A tryptophan stands out at this site: a broad, flat, mostly greasy side chain on a target helix. Near it lie an arginine on another helix and a loop containing phenylalanine, glycine, proline and aspartate. The target is a bacterial endoribonuclease L-PSP, and the binder is a 93-residue minibinder with four helices. The structures and outcomes below are all computed; no experiment has tested any of these effects.

Target sequence: MAKELINPPGTEEIYKNWKFSQAVKVGNTIHVSGQTGFGPDGIPDDIEGQTRLALQSLERVLKEAGASLSDVVATTVYHTDMGEIGKAQSVRDEFFKENYPANTIVGVTALALPQLRIEIQAVAIIA

Starting binder sequence: DIKDEVKKFFRYMAKAAKDGKFGDKIGKKLMSKFADIASKYPDDLEEIKQVVKDAFKDFKKELKDLDKESKEKFYDLARNMQFIVQLFMAKSQ

Folding the sequences together gives this model.
């Protein structure tokens, strides 16, 4: 079964140097790499800012794959501080308004960079 | 100087966007050149990170009247520059 590598324009050097795609599409299923709170100003100091950027990045990757947030069937949310779930959820409510995906929230010691406080991995299915 | 090189990249992007010529090919070329600079000067990565942040702020003001899609492409490029710099910083740890 052929897989389609999804790397939005401008992400090619990440693929080349770190050897992963932003998403992989197999048939109607899209596996999205974990998205984090990187913005043009760097990584925000607050969890709401990081969550917003992570979700905006997820939207961008899904759009490149021909999908949208409404196609997301499952998310896994990694937090470095589980006390921040409520604030992150408030931002998430702005993006997922109905037909909510399956979800896991789990605490981790650290993410790939020390400033990162949230990472969101997703699976989408387009019909 | 690294500050001038990053400003050149942002100036080139801004001109291309105003001329309606900013696209994926230009973005890919700029990212390749930026990644080369970041990999070549590992001791300057903190400075490069700050210069990208400052240049983005300056050119965001200059580009505020552009259409939404052009602004999004500009934001994406700056975001990817930050991502690459910080990944190279983590690699040097």
């Amino acid at each position: 079964m052929a897989k389609e590598l999804i790397n939005p324009p401008g992400t090619e050097e990440i693929y080349k140097n770190w050897k992963f795609s932003q998403a992989v599409k197999v048939g109607n299923t899209i596996h999205v790499s974990g998205q984090t709170g990187f913005g043009p100003d760097g990584i925000p100091d607050d969890i709401e800012g990081q969550t917003r950027l992570a979700l905006q990045s997820l939207e961008r990757v899904l759009k490149e794959a021909g999908a949208s947030l409404s196609d997301v069937v499952a998310t896994t949310v990694y937090h470095t501080d589980m006390g921040e779930i409520g604030k992150a959820q408030s931002v998430r409510d702005e993006f997922f308004k109905e037909n909510y995906p399956a979800n896991t929230i789990v605490g981790v010691t650290a993410l790939a960079l020390p400033q990162l406080r949230i990472e969101i991995q997703a699976v989408a299915i387009i019909a | 100087d690294i500050k001038d090189e990053v400003k050149k990249f942002f100036r080139y992007m801004a001109k291309a966007a105003k001329d309606g010529k900013f696209g994926d090919k230009i973005g890919k070329k700029l990212m390749s050149k930026f990644a080369d600079i970041a990999s070549k000067y590992p001791d300057d990565l903190e400075e490069i990170k700050q210069v990208v942040k400052d240049a983005f702020k300056d050119f965001k003001k200059e580009l505020k009247d552009l259409d939404k899609e052009s602004k999004e492409k500009f934001y994406d490029l700056a975001r990817n520059m930050q991502f690459i710099v910080q990944l190279f910083m983590a690699k040097s740890q």

The tryptophan is target Trp18, the arginine is target Arg60, and the loop runs from target Phe38 to Ile43. In the starting model, binder helix 4 supplies most of the contacts, helped by helices 2 and 3.

What happens with Y12H/Q82M/F83E? Binder Tyr12, on helix 1, has no steady target contact. On helix 4, Gln82 lies against target Pro40 and Gly42 and hydrogen-bonds to the backbone of Pro40, while Phe83 covers target Ile14 and Phe38.

Result: the design comes out far ahead in the prediction and becomes the parent, with all three mutations. Met82 keeps its packing but gives up the hydrogen bond; Glu83 still lies against Ile14 and Phe38. Greasy, flexible methionine plausibly suits the proline, though the three effects can't be separated.

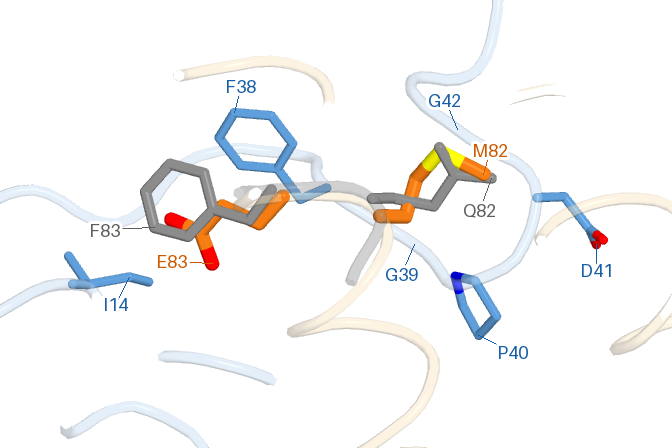
Close-up of Q82M and F83E near target Ile14, Phe38, Gly39, Pro40, Asp41 and Gly42, with old side chains gray, new ones orange and target residues blue. Only one of the repeated predictions is pictured each time, with dashes for its possible hydrogen bonds; a bond that most other predictions lack is treated as absent in the text.

What does N80D do alone? Binder Asn80, on helix 4, hydrogen-bonds to the backbone of target Pro9 and Gly10 and to the Arg60 side chain.

Result: this design is expected to reduce affinity greatly, and the parent stays. The model no longer settles on a reliable docked arrangement, so there are no new contacts to read. An acid near Arg60 looks reasonable on charge alone, and the contacts don't explain the drop.

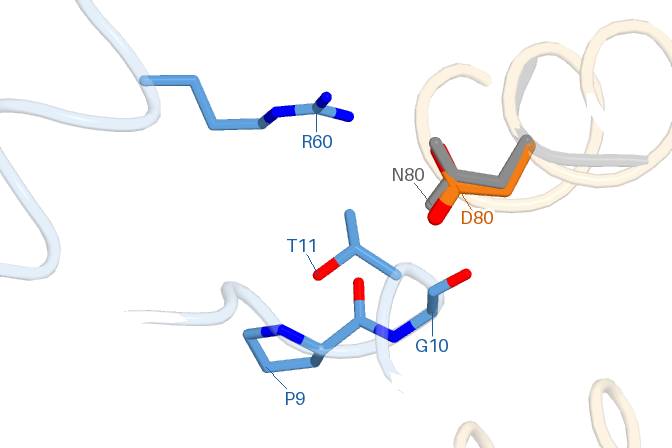
Close-up of N80D, laid onto the earlier design's pose, near target Pro9, Gly10, Thr11 and Arg60.

How does R79Q/L87F/K91N fare? All three positions are on binder helix 4. Arg79 covers target Phe38, Gly39 and Pro40 despite sitting near the like-charged Arg60; Leu87 and Lys91 both rest on target Trp18.

Result: far behind the parent in the prediction, so none is kept. Again no dependable pose emerges. Gln79 and Asn91 are shorter and uncharged, which may weaken their cover of the surface, but the blame can't be divided among the three.

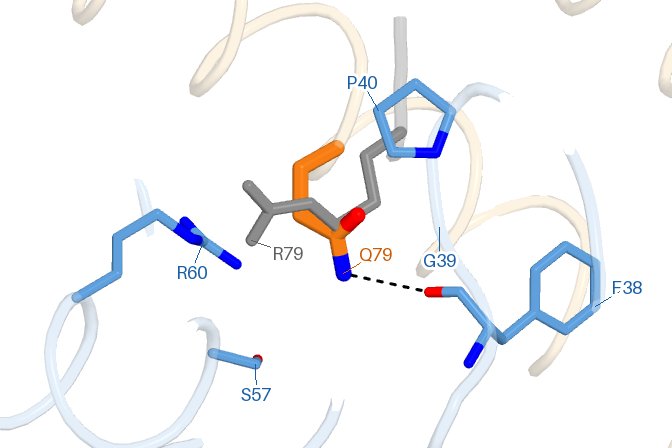
Close-up of R79Q near target Phe38, Gly39, Pro40, Ser57 and Arg60.

What does Q86Y change? Binder Gln86, on helix 4, packs against target Phe38 and Ile43.

Result: the single mutation is expected to enhance affinity, and Tyr86 joins the parent. It keeps both neighbors, adds target Leu113, and hydrogen-bonds to the backbone of Ile43. A larger aromatic ring probably covers this greasy patch better, while its hydroxyl offers a polar contact.

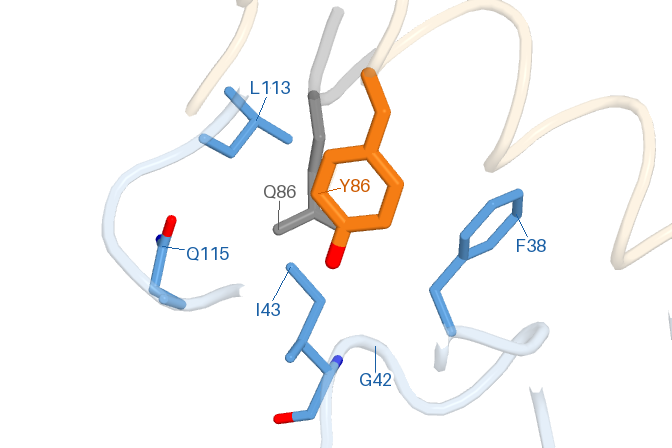
Close-up of Q86Y near target Phe38, Gly42, Ile43, Leu113 and Gln115.

Next comes Q50E/K57R/K60R, all on binder helix 3. What follows? Gln50 and Lys57 have no steady target contact, and Lys60 only grazes target Asp41.

Result: the design comes out far behind, and the parent is unchanged. Arg57 does form a salt bridge with Asp41, but Phe56 next door loses Pro40 and Asp41, and Arg79 loses Pro40. The new charge pair may not repay that lost packing.

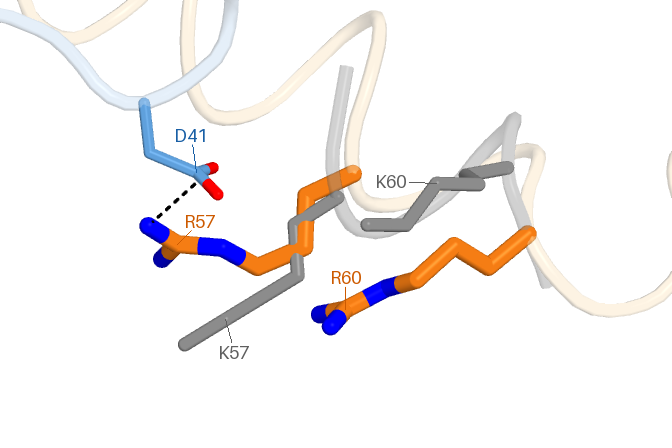
Close-up of K57R and K60R near target Asp41.

What is the effect of K53F/Y75F/R79D? Binder Lys53, on helix 3, lies against target Asp41. On helix 4, Tyr75 touches Pro40, while Arg79 packs on Phe38 and Pro40 and hydrogen-bonds to Ser57.

Result: affinity is expected to be greatly reduced, and the parent stands. The model finds no trustworthy pose. Phe53 removes a positive charge near Asp41, and Asp79 is much shorter than arginine; either could contribute, as could Phe75.

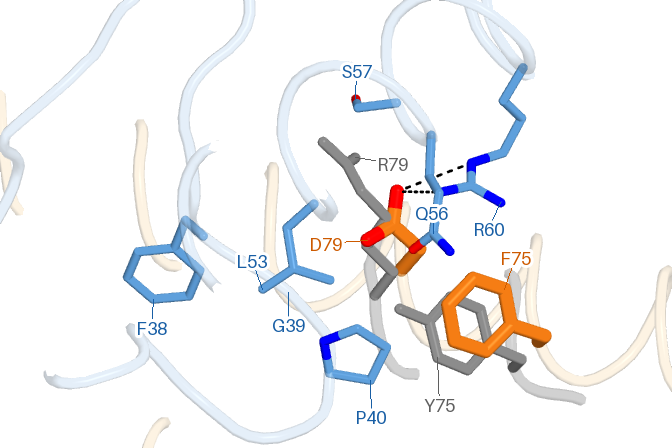
Close-up of R79D and Y75F near target Phe38, Gly39, Pro40, Leu53, Gln56, Ser57 and Arg60.

How does the prediction judge F56R/K60E/A78H? On binder helix 3, Phe56 packs on target Pro40 and Asp41, and Lys60 grazes Asp41. Ala78, on helix 4, sits against Pro40.

Result: far behind, with nothing carried forward. Arg56 keeps Pro40 and gains a salt bridge with Asp41, and His78 still meets Pro40. Elsewhere, Tyr75 loses Pro40, Asp76 loses its salt bridge with Arg60, and Arg79 leaves Phe38. Bulkier His78 may disturb its neighbors, though the combination leaves this open.

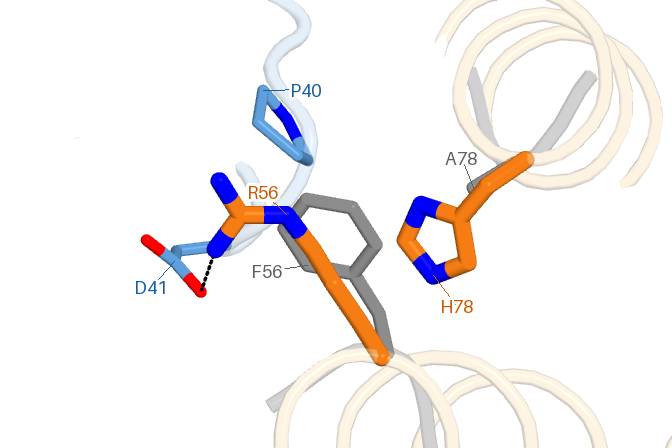
Close-up of F56R and A78H near target Pro40 and Asp41.

What comes of F9L/N80D/I84L? Binder Phe9, on helix 1, has no steady target contact. On helix 4, Asn80 now packs on target Thr11 and hydrogen-bonds to Arg60, and Ile84 packs on Ile14.

Result: this design comes out ahead in the prediction, and all three mutations enter the parent. Asp80 forms a salt bridge with Arg60, a natural pairing of opposite charges, and Leu84 reaches Glu13 as well as Ile14. N80D fared badly alone in an earlier parent, so its value appears to depend on its surroundings.

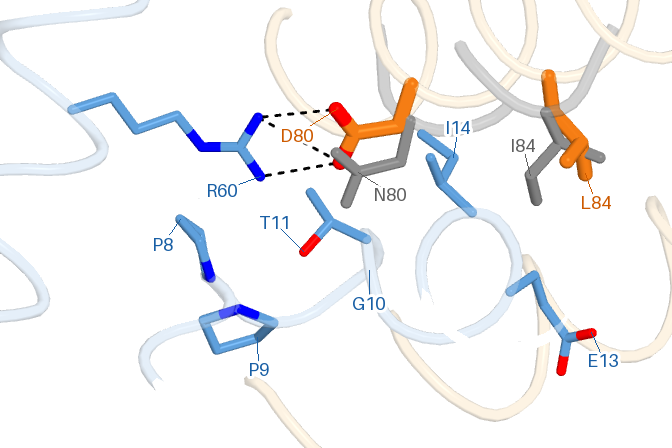
Close-up of N80D and I84L near target Pro8, Pro9, Gly10, Thr11, Glu13, Ile14 and Arg60.

Can D1G/G20D/D58E matter away from the interface? Binder Asp1 and Gly20 are in loops and Asp58 is on helix 3; none has a steady target contact.

Result: the design is expected to reduce affinity, so the parent remains. The new residues make no steady contact either. Binder Asp24 loses its packing on target Pro9, but that alone hardly explains the outcome.

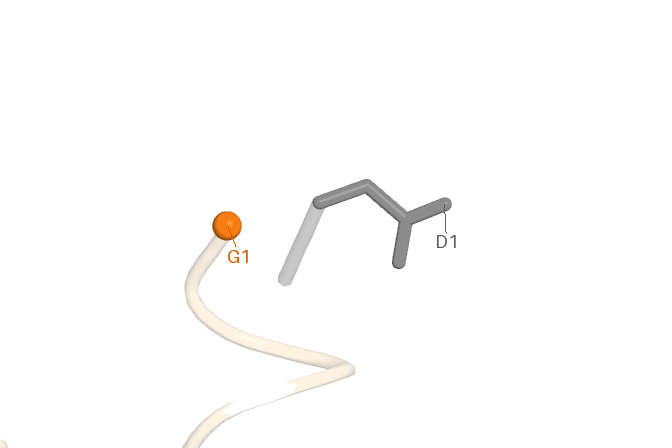
Close-up of D1G, with no target residue close enough to be drawn.

What does D1G/D43N/A90L do? Binder Asp1 and Asp43, both in loops, have no steady target contact; Ala90, on helix 4, just grazes target Leu113.

Result: behind the parent in the prediction, and not adopted. Leu90 packs on Ala112 and Leu113, a sensible greasy match. The contacts therefore don't show why the combination falls short.

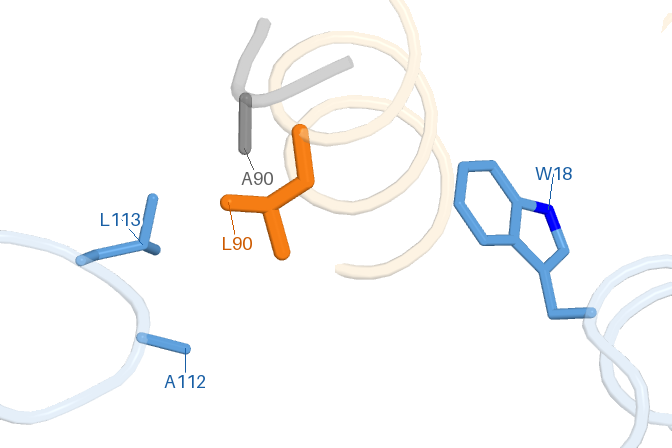
Close-up of A90L near target Trp18, Ala112 and Leu113.

How does E46D alone compare? Binder Glu46, on helix 3, has no steady target contact.

Result: the prediction puts it behind, and Glu46 stays. Asp46 touches nothing on the target, while Met31, Ala35 and Asp80 gain contacts with Thr11, Ile14 and Pro8 respectively. Those gains don't account for the loss.

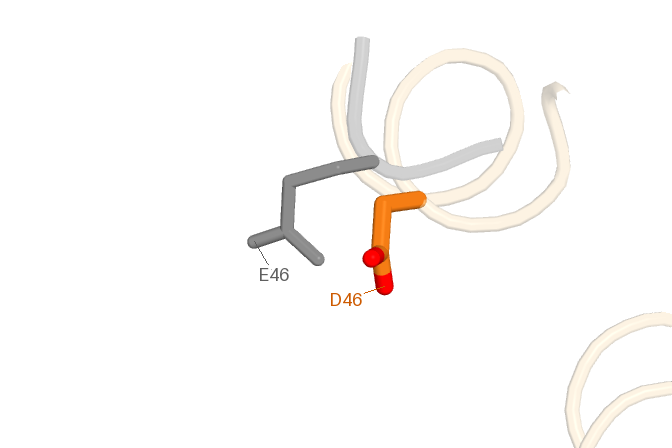
Close-up of E46D, with no target residue close enough to be drawn.

What follows from K28A/F56W/D76E? Binder Lys28, on helix 2, packs on target Pro9 and Glu12 and forms a salt bridge with Glu12. Phe56, on helix 3, covers Pro40; Asp76, on helix 4, forms a salt bridge with Arg60.

Result: a large expected reduction in affinity leaves the parent in place. Ala28 keeps only Pro9, and Glu76 touches Arg60 without the salt bridge. Trp56 keeps Pro40 and adds a hydrogen bond to Asp41. Losing two charge pairs is a likely factor, though not an isolated one.

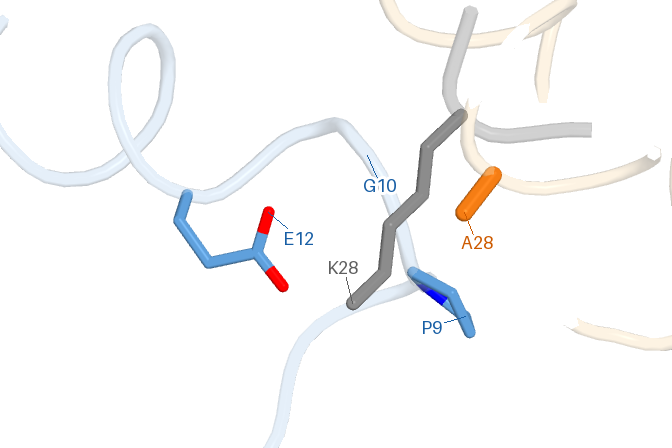
Close-up of K28A near target Pro9, Gly10 and Glu12.

What does D80H/E83Y/K91L do along binder helix 4? Asp80 forms a salt bridge with target Arg60, Glu83 packs on Ile14 and Phe38, and Lys91 rests on Trp18.

Result: far behind the parent, which is retained. His80 moves to Pro8 and loses the salt bridge, Tyr83 keeps Phe38 but not Ile14, and Leu91 stays on Trp18. The lost charge pair may contribute.

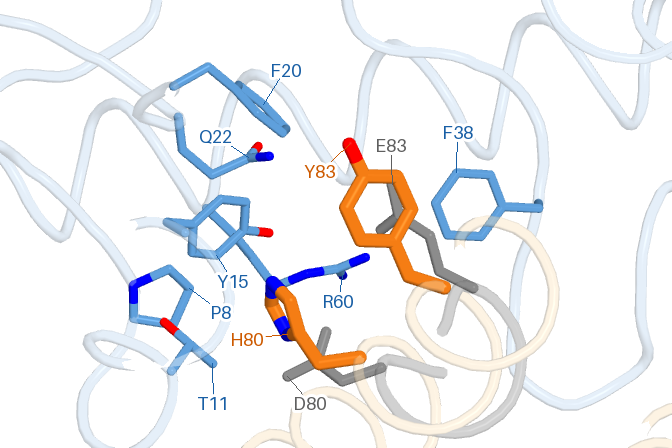
Close-up of E83Y and D80H near target Pro8, Thr11, Tyr15, Phe20, Gln22, Phe38 and Arg60.

How does F56Y/Y86W/F88H perform? Binder Phe56, on helix 3, packs on target Pro40. On helix 4, Tyr86 touches Phe38, Gly42, Ile43 and Leu113, and Phe88 grazes Asn17.

Result: it comes out behind, so the parent holds. Tyr56 adds Asp41, Trp86 trades Gly42 for Gln115, and His88 packs on Trp18. With contacts largely preserved, the cause is unclear.

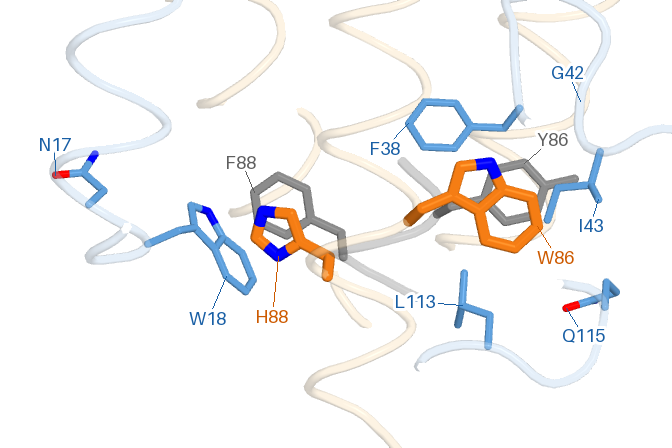
Close-up of Y86W and F88H near target Asn17, Trp18, Phe38, Gly42, Ile43, Leu113 and Gln115.

What does Y75F do by itself? Binder Tyr75, on helix 4, packs on target Pro40.

Result: this one mutation is expected to reduce affinity greatly, and Tyr75 stays. Phe75 still packs on Pro40, but Leu84 shifts from Ile14 to Thr11 and Asp24 loses Pro9. Only a hydroxyl has been removed, so that polar group seems important, although the contacts don't show how.

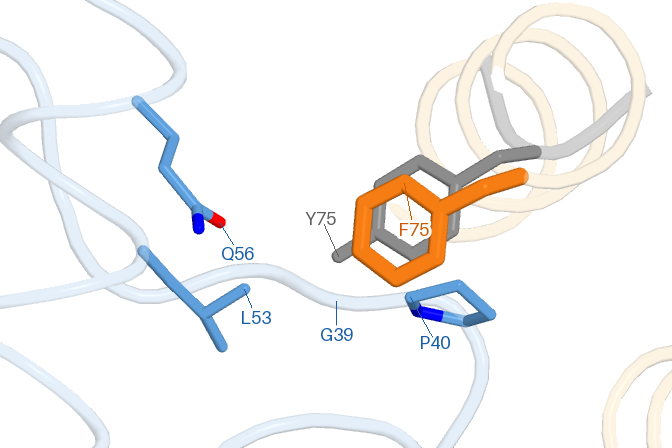
Close-up of Y75F near target Gly39, Pro40, Leu53 and Gln56.

What happens with L84E? Binder Leu84, on helix 4, packs on target Glu13 and Ile14.

Result: the prediction shows essentially no change, and the parent is kept. Glu84 hydrogen-bonds to Asn17 and Trp18 but gives up the packing on Glu13 and Ile14, and Met82 loses Pro40. Polar gains may roughly offset greasy losses.

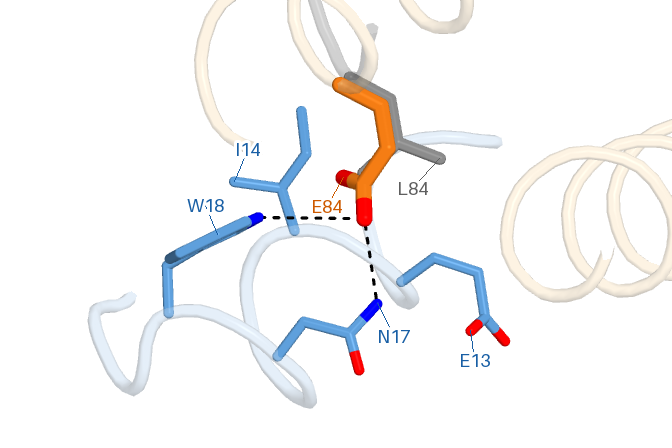
Close-up of L84E near target Glu13, Ile14, Asn17 and Trp18.

The best design overall is therefore the one that introduced F9L/N80D/I84L, on top of Y12H/Q82M/F83E and Q86Y. It is predicted to be far better than the start.

Final binder sequence: DIKDEVKKLFRHMAKAAKDGKFGDKIGKKLMSKFADIASKYPDDLEEIKQVVKDAFKDFKKELKDLDKESKEKFYDLARDMMELVYLFMAKSQ

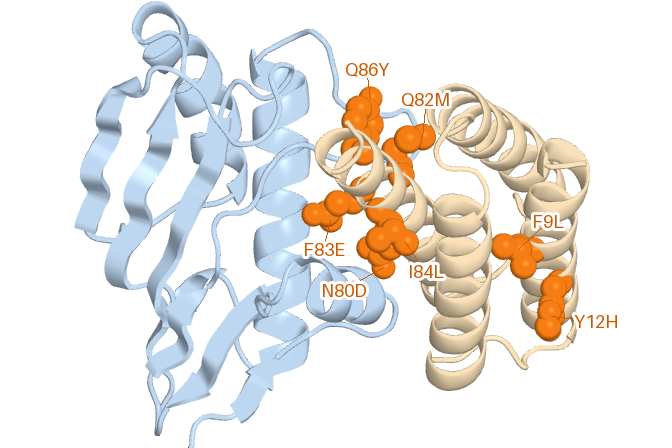
The whole final complex, with the target pale blue, the binder pale orange, and side chains that differ from the start shown as orange spheres.

What does this target want from a binder? The predictions favor a helix that lays greasy and aromatic side chains along the Phe38–Ile43 loop and beside Ile14 and Trp18. Tyr86 has the clearest support, since it was tested alone; Met82 fits well against Pro40, but arrived with other mutations. Tyr75 is best left alone, because losing its hydroxyl is costly in the prediction. At position 84, leucine and glutamate score alike, so greasy packing isn't the only option there.

Charge needs matching. Acids at 76 and 80 can pair with target Arg60, and Lys28 with target Glu12; designs that lost these pairs did poorly, though always alongside other changes. Asp80 also depends on context. Arg79 seems worth keeping despite its nearness to Arg60, since both designs replacing it fell far behind, again in combinations. Avoid counting a new salt bridge to Asp41 as a sure gain: two designs formed one and still fell far behind. Finally, treat residues far from the target with care, as E46D alone is predicted to do harm without touching it.